The starting design is an antibody Fv that sits across two stretches of its target, a DUF2850 domain-containing protein from Pseudomonadota. All structures and effects on binding described here are computed predictions, and none has been measured in a laboratory.

Target sequence: MIKKQSGNASSQFLLWLLVLVNTAGIAYYYYNTEIKAKQIPNLVGTWSGVNLTVSDEKGYKTWDDKTVTITEQQDRRFRGTFTYADGTKNFFGVIYPDNKSFTWVSTPSHGFVHGRILDDNTIGTCYVETWEHATAGCATLSRQK

Starting design: VH: QVQLQESGPGLVKPSETLSLTCTVSGFSVSEYHLHWVRQAPGKGLEWLGVITDTGTAKYNTPFTSRLTISVDTSKNQFSLKLSSVTAADTAVYYCARPSDEAFAHWGQGTLVTVSS VL: EIVLTQSPDFQSVTPKEKVTITCRASQSVTHNLHWYQQKPDQSPKLLIKHADVLASGIPSRFSGSGSGTDFTLTINSLEAEDAATYYCQQARILSATFGQGTKLEIK

Co-folded model of the target and the binder:
């Protein structure tokens, strides 16, 4: 009626290890699918990458030095700067309620950026403008460390 | 209309400080990075430095110890000071403004002669 | 520092002929290379921006080409008013640098 305990003690230890591993896996899955997905992404930082453009004036151009800096974020609202050889522009943007997309405008400008948050360290941005010259361009930007 | 105009003394004595002012119109000095370029007689163009639209300056390496570029937003001007001048600093001095990353707008230039 | 080397230093040319001026960079400037024309006692004038884009008000006989380190300015049918000194310039990396210049004269 009494079972040998030497095998049961090892089996109980292995069962507790399996429970811990499965519990950690379930907690990790729940964190990624329910909690993290609902958090507003933090875009503050410096982002850089290659910008590919096409315009009526310049045709097809590749710009390997695109850099933007998001300096401040309050909830879904953020602001930043980008600097190029002529000067510095300020931009102001919002993260969409889906937590996956954003848009921004800059001054002076006659265009808009539409973007996507690809992961914690990568965003995709596309710019369109119609005046003074029609221009479209996209960049995949990586967070600088 | 975008315009830039250099002004300052045309003669400077050796060891003294060369001082020039660029007065701009058609835009604000706070909107663009603004540059100084010079050209010795019979020679090519030499970039001296830039003042950014945020007030930070960067200088060509040979001039870092002697050159100061500054901005006066209230007068819509930016200025160049080059200390300890020699005859090698005799040149036409230009101020320039970029457009689409190229120097699209230039002042008419002013000759500065360094001589006793 | 990026050194720009132009060739030739001087060229005497016949009107209506095609003129080619080259600029070589010591390291890649991508397409951030610009061409200027300077006549005696005048300020430089922008001709070509970003290697191949004609500046506003410049006649279509001027054209540019190249990327990376090797660039060319072409005047397709030289006119007398094109007698001048030509400079290439980069600003991909500050300090900005100019080529040494190419002087064109009319035969």
């Amino acid at each position: 009626m009494i079972k040998k305990q030497s095998g049961n003690a090892s089996s109980q230890f292995l069962l507790w290890l399996l429970v811990l591993v499965n519990t950690a896996g379930i907690a990790y899955y729940y964190y990624n699918t329910e909690i993290k997905a609902k958090q507003i992404p933090n875009l503050v930082g410096t982002w850089s990458g290659v910008n590919l453009t096409v315009s009526d004036e310049k045709g097809y151009k590749t710009w390997d030095d695109k850099t933007v800096t998001i300096t401040e974020q309050q909830d879904r609202r953020f602001r930043g700067t980008f600097t190029y050889a002529d000067g510095t522009k300020n931009f102001f943007g919002v993260i969409y309620p889906d937590n996956k997309s954003f848009t921004w405008v800059s001054t002076p400008s006659h265009g808009f950026v539409h973007g996507r948050i690809l992961d914690d360290n990568t965003i995709g941005t596309c710019y369109v403008e119609t005046w003074e010259h029609a221009t479209a361009g996209c960049a995949t930007l990586s967070r600088q460390k | 209309q975008v315009q830039l105009q250099e002004s300052g003394p045309g003669l400077v004595k050796p060891s003294e400080t060369l001082s020039l002012t660029c007065t701009v119109s058609g835009f604000s000095v706070s909107e663009y990075h603004l540059h100084w370029v010079r050209q010795a007689p019979g020679k090519g163009l030499e970039w001296l430095g830039v003042i950014t639209d945020t007030g930070t300056a960067k200088y060509n390496t040979p001039f870092t110890s002697r050159l100061t570029i500054s901005v006066d937003t209230s007068k819509n001007q930016f200025s160049l000071k080059l200390s300890s001048v020699t005859a090698a600093d005799t040149a036409v001095y230009y101020c320039a403004r970029p457009s689409d990353e190229a120097f699209a707008h230039w002042g008419q230039g002013t000759l500065v002669t360094v001589s006793s | 520092e990026i050194v720009l080397t132009q060739s030739p230093d001087f060229q005497s040319v016949t009107p209506k002929e095609k003129v080619t001026i080259t600029c070589r960079a010591s390291q890649s400037v991508t397409h951030n290379l610009h061409w200027y024309q300077q006549k005696p006692d005048q300020s430089p004038k922008l001709l070509i921006k970003h290697a191949d884009v004609l500046a506003s008000g410049i006649p279509s006989r001027f054209s540019g080409s190249g990327s990376g380190t090797d660039f060319t300015l072409t005047i397709n049918s030289l006119e007398a008013e094109d007698a001048a000194t030509y400079y290439c310039q980069q600003a991909r990396i500050l300090s900005a640098t100019f080529g040494q210049g190419t002087k064109l004269e009319i035969k």

Numbering is sequential along each chain, without an antibody scheme. Binder residues carry the prefix VH (heavy chain) or VL (light chain), and unprefixed residues belong to the target.

The heavy chain mainly covers Y84 to T88. VH Y32, VH H33 and VH P98 surround the loop residue D86, which also receives backbone hydrogen bonds from VH D100 and VH E101. The light chain lies along E57 to D64, with salt bridges from VL K49 to E57, VL D52 to K61 and VL R92 to D64. Each variant is built on and compared with the reference, the best design so far.

## Variant 1: VH D53K and VH P98N

Together, VH D53K in CDR-H2 and VH P98N in CDR-H3 are predicted to destabilize the complex greatly. In the reference, the aspartate hydrogen-bonds to T88 and the proline rests against D86. The variant cannot be placed reliably, so its contacts are unknown, and neither mutation can be blamed alone.

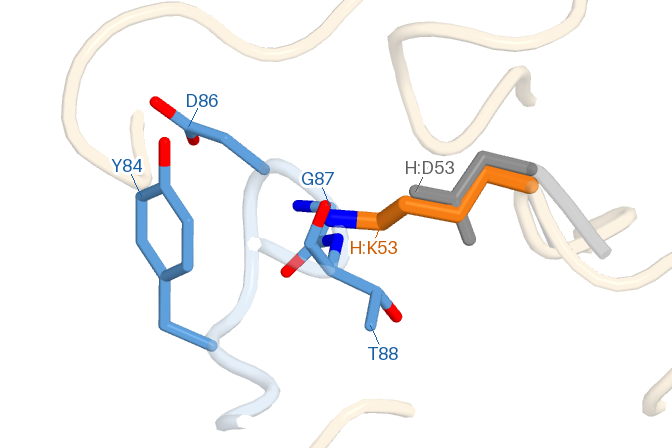
VH D53K is overlaid on the reference pose near Y84, D86, G87 and T88, with the old side chain gray, the new one orange and target residues blue. Only one of the repeated predictions is pictured each time, with dashes for its possible hydrogen bonds; only those that persist from model to model count as bonds in the text.

## Variant 2: VH H33F

With VH H33F in CDR-H1, the modelled interface improves, and the mutation is carried forward. Phenylalanine gives up histidine's hydrogen bond to the Y84 backbone but adds contact with T83, while keeping the packing against D86 and G87 and the main-chain bond to D86. VH D53 loses touch with G87. A nonpolar ring seems to be worth more here than the lost hydrogen bond.

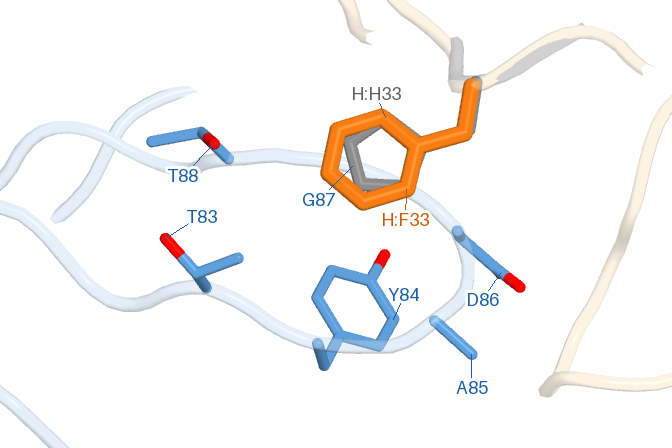
VH H33F is shown beside the target stretch from T83 to T88.

## Variant 3: VL H31S and VL A91L

The calculation favors VL H31S in CDR-L1 combined with VL A91L in CDR-L3, and both join the reference. Serine preserves histidine's contacts with K61, W63 and the T62 backbone. Leucine reaches A85, whereas alanine has no steady partner.

Elsewhere, VH E101 gains a salt bridge to K66 while nearing the like-charged D65, and VL T30 bonds to the T62 backbone. VL H50 loses a hydrogen bond to K61, and VH D53 its packing against T88. The added hydrophobic contact may help, but the two mutations' shares cannot be separated.

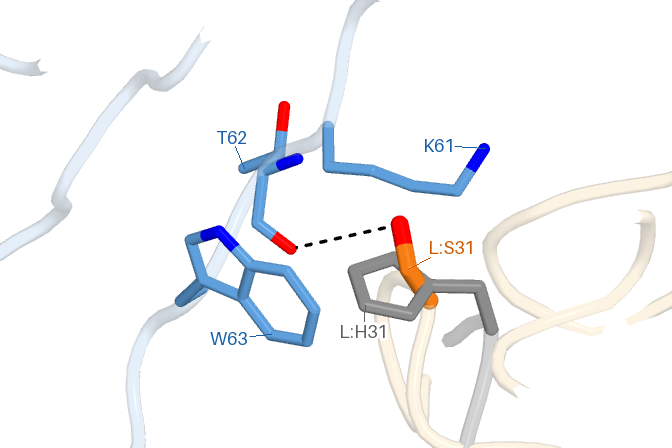
VL H31S is shown with K61, T62 and W63.

## Variant 4: VH D100N

VH D100N in CDR-H3 is strongly disfavored by the calculation. The aspartate forms a salt bridge with K58, despite lying near the acidic E57. Asparagine is similar in size but neutral, and no dependable arrangement emerges for it, suggesting that the pairing with K58 matters more than relief from repulsion.

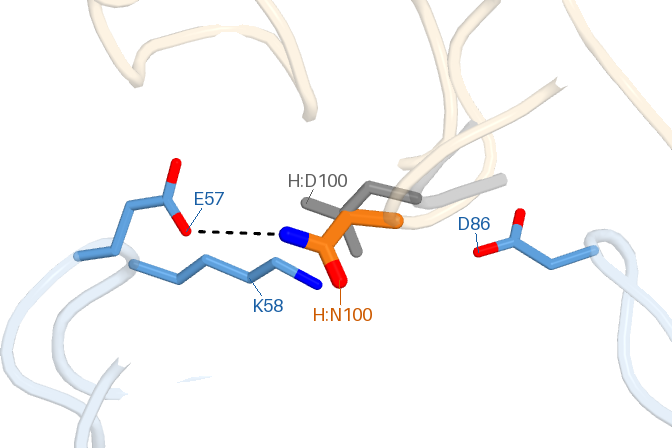
VH D100N appears with E57, K58 and D86.

## Variant 5: VL A51V

VL A51V in CDR-L2 is predicted to stabilize the complex and is kept. Neither residue makes steady contact with the target. D65 exchanges a hydrogen bond with VL N32 for one with the VL I93 backbone, so the effect may be indirect, but the contacts do not clearly explain it.

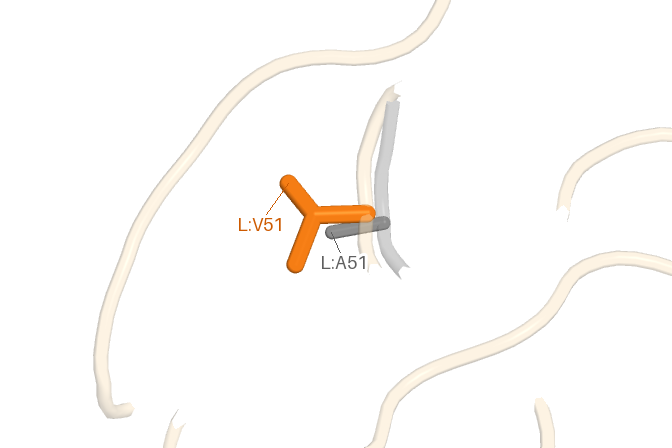
VL A51V is shown with no target residue close enough to draw.

## Variant 6: VH Y32F

VH Y32F in CDR-H1 leaves the modelled interface essentially unchanged, and the reference keeps tyrosine. Both rings lie against D86, so the hydroxyl appears to contribute little.

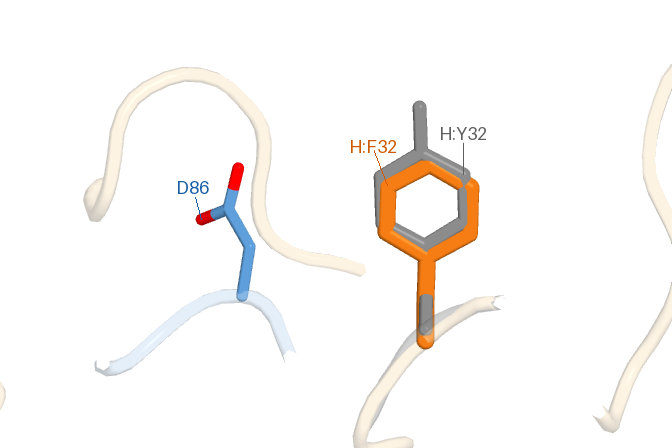
VH Y32F is shown next to D86.

## Variant 7: VL L91I

After VL L91I in CDR-L3, the modelled interface deteriorates sharply. Leucine sits against A85, whereas isoleucine only grazes D64. Other contacts shift too: VH E101 leaves Y84, and VL T30 moves its hydrogen bond from T62 to D64. Isoleucine branches closer to the backbone, so shape probably matters here beyond hydrophobicity.

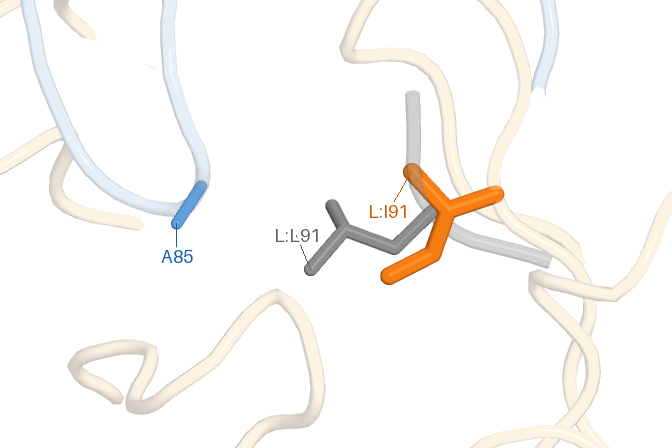
VL L91I is shown with A85.

## Variant 8: VH Y32D and VL S31L

Combining VH Y32D and VL S31L is predicted to be severely destabilizing. In the reference, the tyrosine touches D86 and the serine hydrogen-bonds to the T62 backbone. The variant's placement is uncertain. An acid beside D86 could be repelled, and leucine has no hydrogen-bonding side chain, but neither explanation is tested separately.

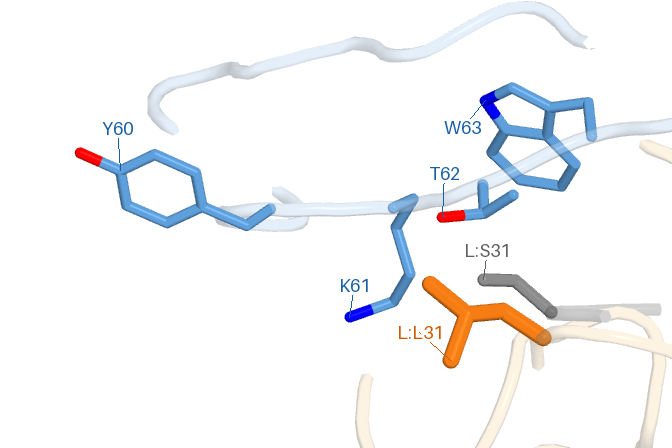
VL S31L is overlaid on the reference pose beside Y60, K61, T62 and W63.

## Variant 9: VH P98L

The calculation strongly disfavors VH P98L. Leucine keeps the contact with D86 and adds A85, but VL R92 loses its packing against D65, and VL I93 loses its hydrogen bond to D65 and contact with K66. Replacing the compact, rigid proline may reshape CDR-H3 and disturb CDR-L3, so a local gain can come at a larger cost elsewhere.

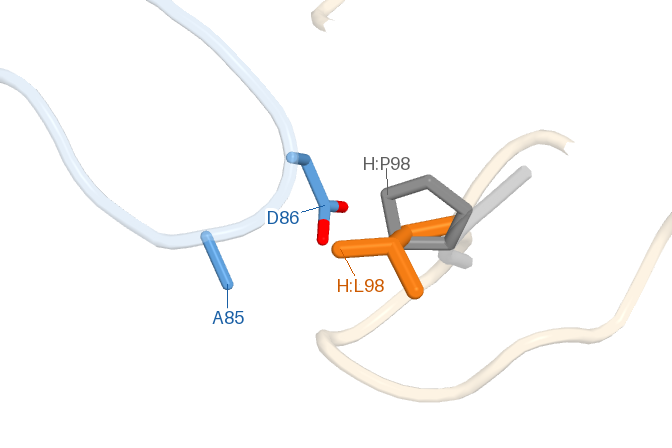
VH P98L appears beside A85 and D86.

## Variant 10: VH D53N and VL S31F

The modelled interface deteriorates with VH D53N and VL S31F. Asparagine only brushes T88, to which aspartate hydrogen-bonds. Phenylalanine lies along K61 to W63 but lacks serine's hydrogen bonds to T62. VL T30 also loses its bond to T62, and VH E101 its salt bridge to K66, although VL R92 gains one with D65. Disrupted pairing with the T62 strand is a plausible cause, though neither mutation is isolated.

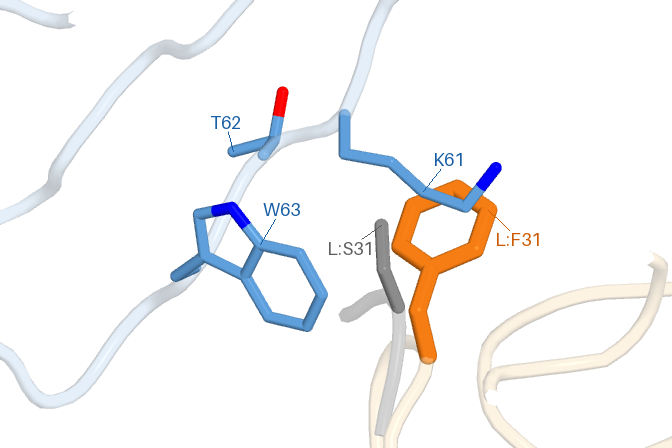
VL S31F is shown with K61, T62 and W63.

## Variant 11: VH P98L and VH E101D

VH P98L with VH E101D is predicted to destabilize the complex greatly. The reference proline touches D86, and the glutamate reaches K66, Y84 and A85. No trustworthy geometry is available for the variant. Because VH P98L is already strongly disfavored alone, this says little about the shorter acid.

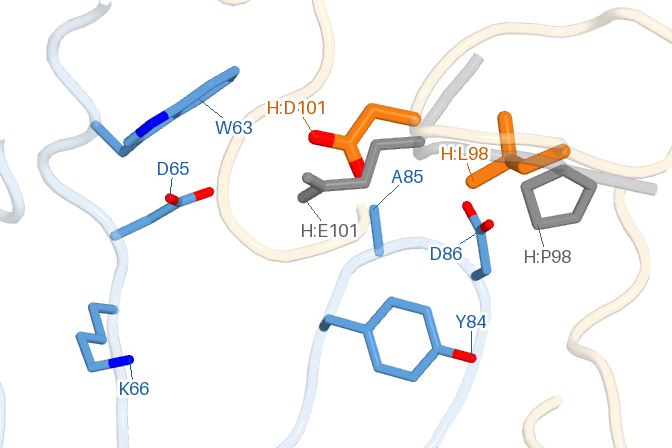
VH E101D and VH P98L are shown among W63, D65, K66, Y84, A85 and D86.

## Variant 12: VL S31D and VL V53P

The pair VL S31D and VL V53P is heavily disfavored by the calculation. In the reference, serine bonds to T62 and the CDR-L2 valine touches K58, but the variant's contacts cannot be established. Aspartate might be costly to bury against the strand, or proline might distort its loop.

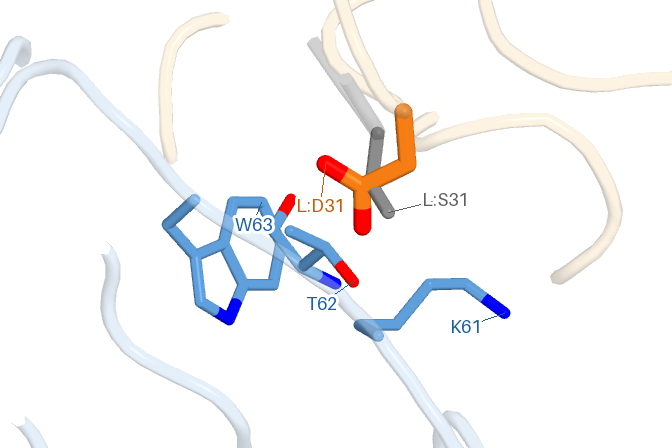
VL S31D is overlaid on the reference pose near K61, T62 and W63.

## Variant 13: VH E101N

VH E101N makes the modelled interface deteriorate markedly. Asparagine retains the contacts with A85 and D86 and adds a hydrogen bond to the A85 backbone, but loses the K66 salt bridge and Y84 packing. VL I93 also loses its bond to D65 and contact with K66. Glutamate's charge, reach or both appear to outweigh any repulsion from D65.

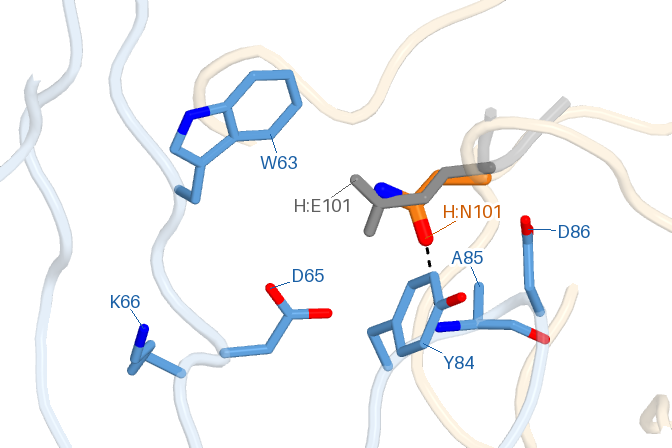
VH E101N is shown among W63, D65, K66, Y84, A85 and D86.

## Variant 14: VH D53L and VL H50Y

A large destabilization is predicted for VH D53L together with VL H50Y. The reference aspartate bonds to T88, while the CDR-L2 histidine nestles against K58, K61 and W63. The variant finds no well-defined position. Tyrosine could crowd that site, or leucine could suit the polar T88 poorly, and the two possibilities remain unresolved.

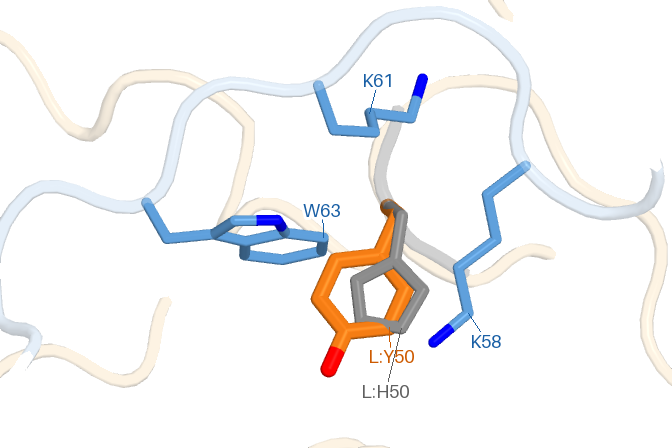
VL H50Y appears with K58, K61 and W63.

## Variant 15: VH D53T

The calculation is roughly indifferent to VH D53T, so the reference stands. Threonine makes only glancing contact with T88 and loses aspartate's hydrogen bonds. Those bonds may bring little net benefit, perhaps because water can satisfy the same groups.

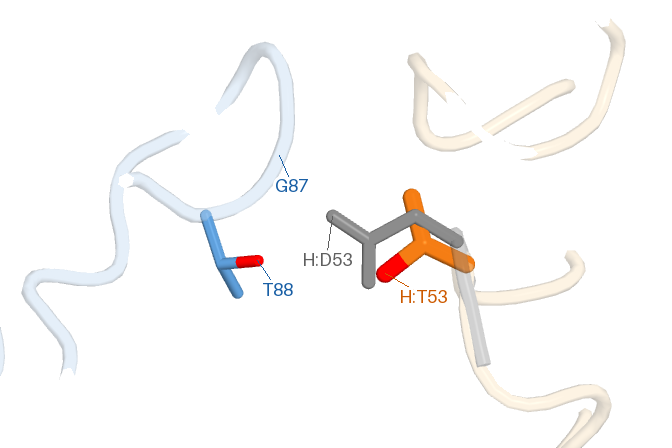
VH D53T is shown beside G87 and T88.

## Variant 16: VH D100E and VL S31T

With VH D100E and VL S31T, the modelled interface deteriorates severely. The reference residues pair with K58 and T62 respectively, while the variant's arrangement is too uncertain to interpret. Each mutation keeps its functional group and adds just one carbon, suggesting that at least one site is sensitive to geometry.

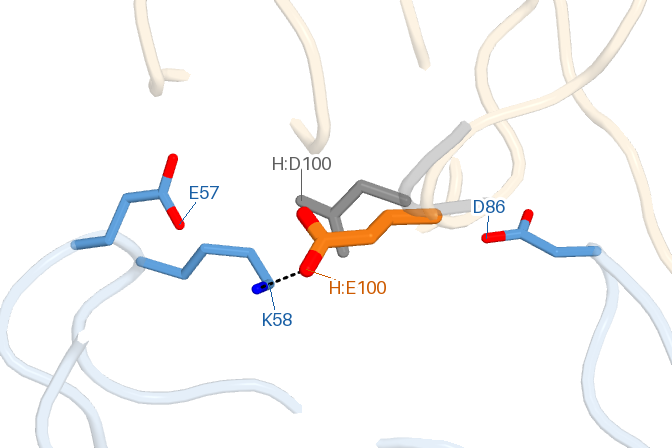
VH D100E is shown with E57, K58 and D86.

## The final design

The best design overall is variant 5, which carries VH H33F, VL H31S, VL A51V and VL A91L and is strongly favored over the start by the calculation.

Final design: VH: QVQLQESGPGLVKPSETLSLTCTVSGFSVSEYFLHWVRQAPGKGLEWLGVITDTGTAKYNTPFTSRLTISVDTSKNQFSLKLSSVTAADTAVYYCARPSDEAFAHWGQGTLVTVSS VL: EIVLTQSPDFQSVTPKEKVTITCRASQSVTSNLHWYQQKPDQSPKLLIKHVDVLASGIPSRFSGSGSGTDFTLTINSLEAEDAATYYCQQLRILSATFGQGTKLEIK

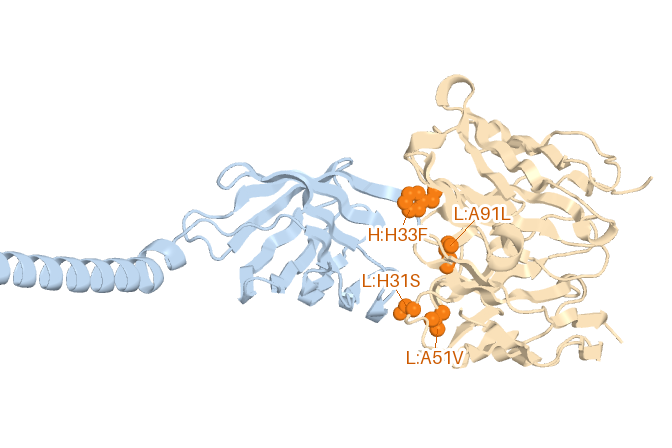
The whole final complex has the target in pale blue, the binder in pale orange and the side chains that differ from the start as orange spheres.

Around the target's T83 to G87 stretch, the predictions favor well-fitted packing: tyrosine or phenylalanine at VH 32, phenylalanine at VH 33, proline at VH 98 and leucine at VL 91. They also favor the acids VH D100 and VH E101, whose side chains pair with K58 and K66 while their backbones hold D86. Along the T62 strand, the preferred design has a small hydrogen-bonding serine at VL 31, flanked by the light chain's salt bridges. Valine is favored at VL 51 without steady target contact, and VH 53 accepts aspartate or threonine.

The predictions argue against neutralizing either CDR-H3 acid with asparagine, placing leucine at VH 98 or using isoleucine at VL 91. Replacing VL S31 with a larger or charged residue also looks risky, although that evidence comes only from paired mutations.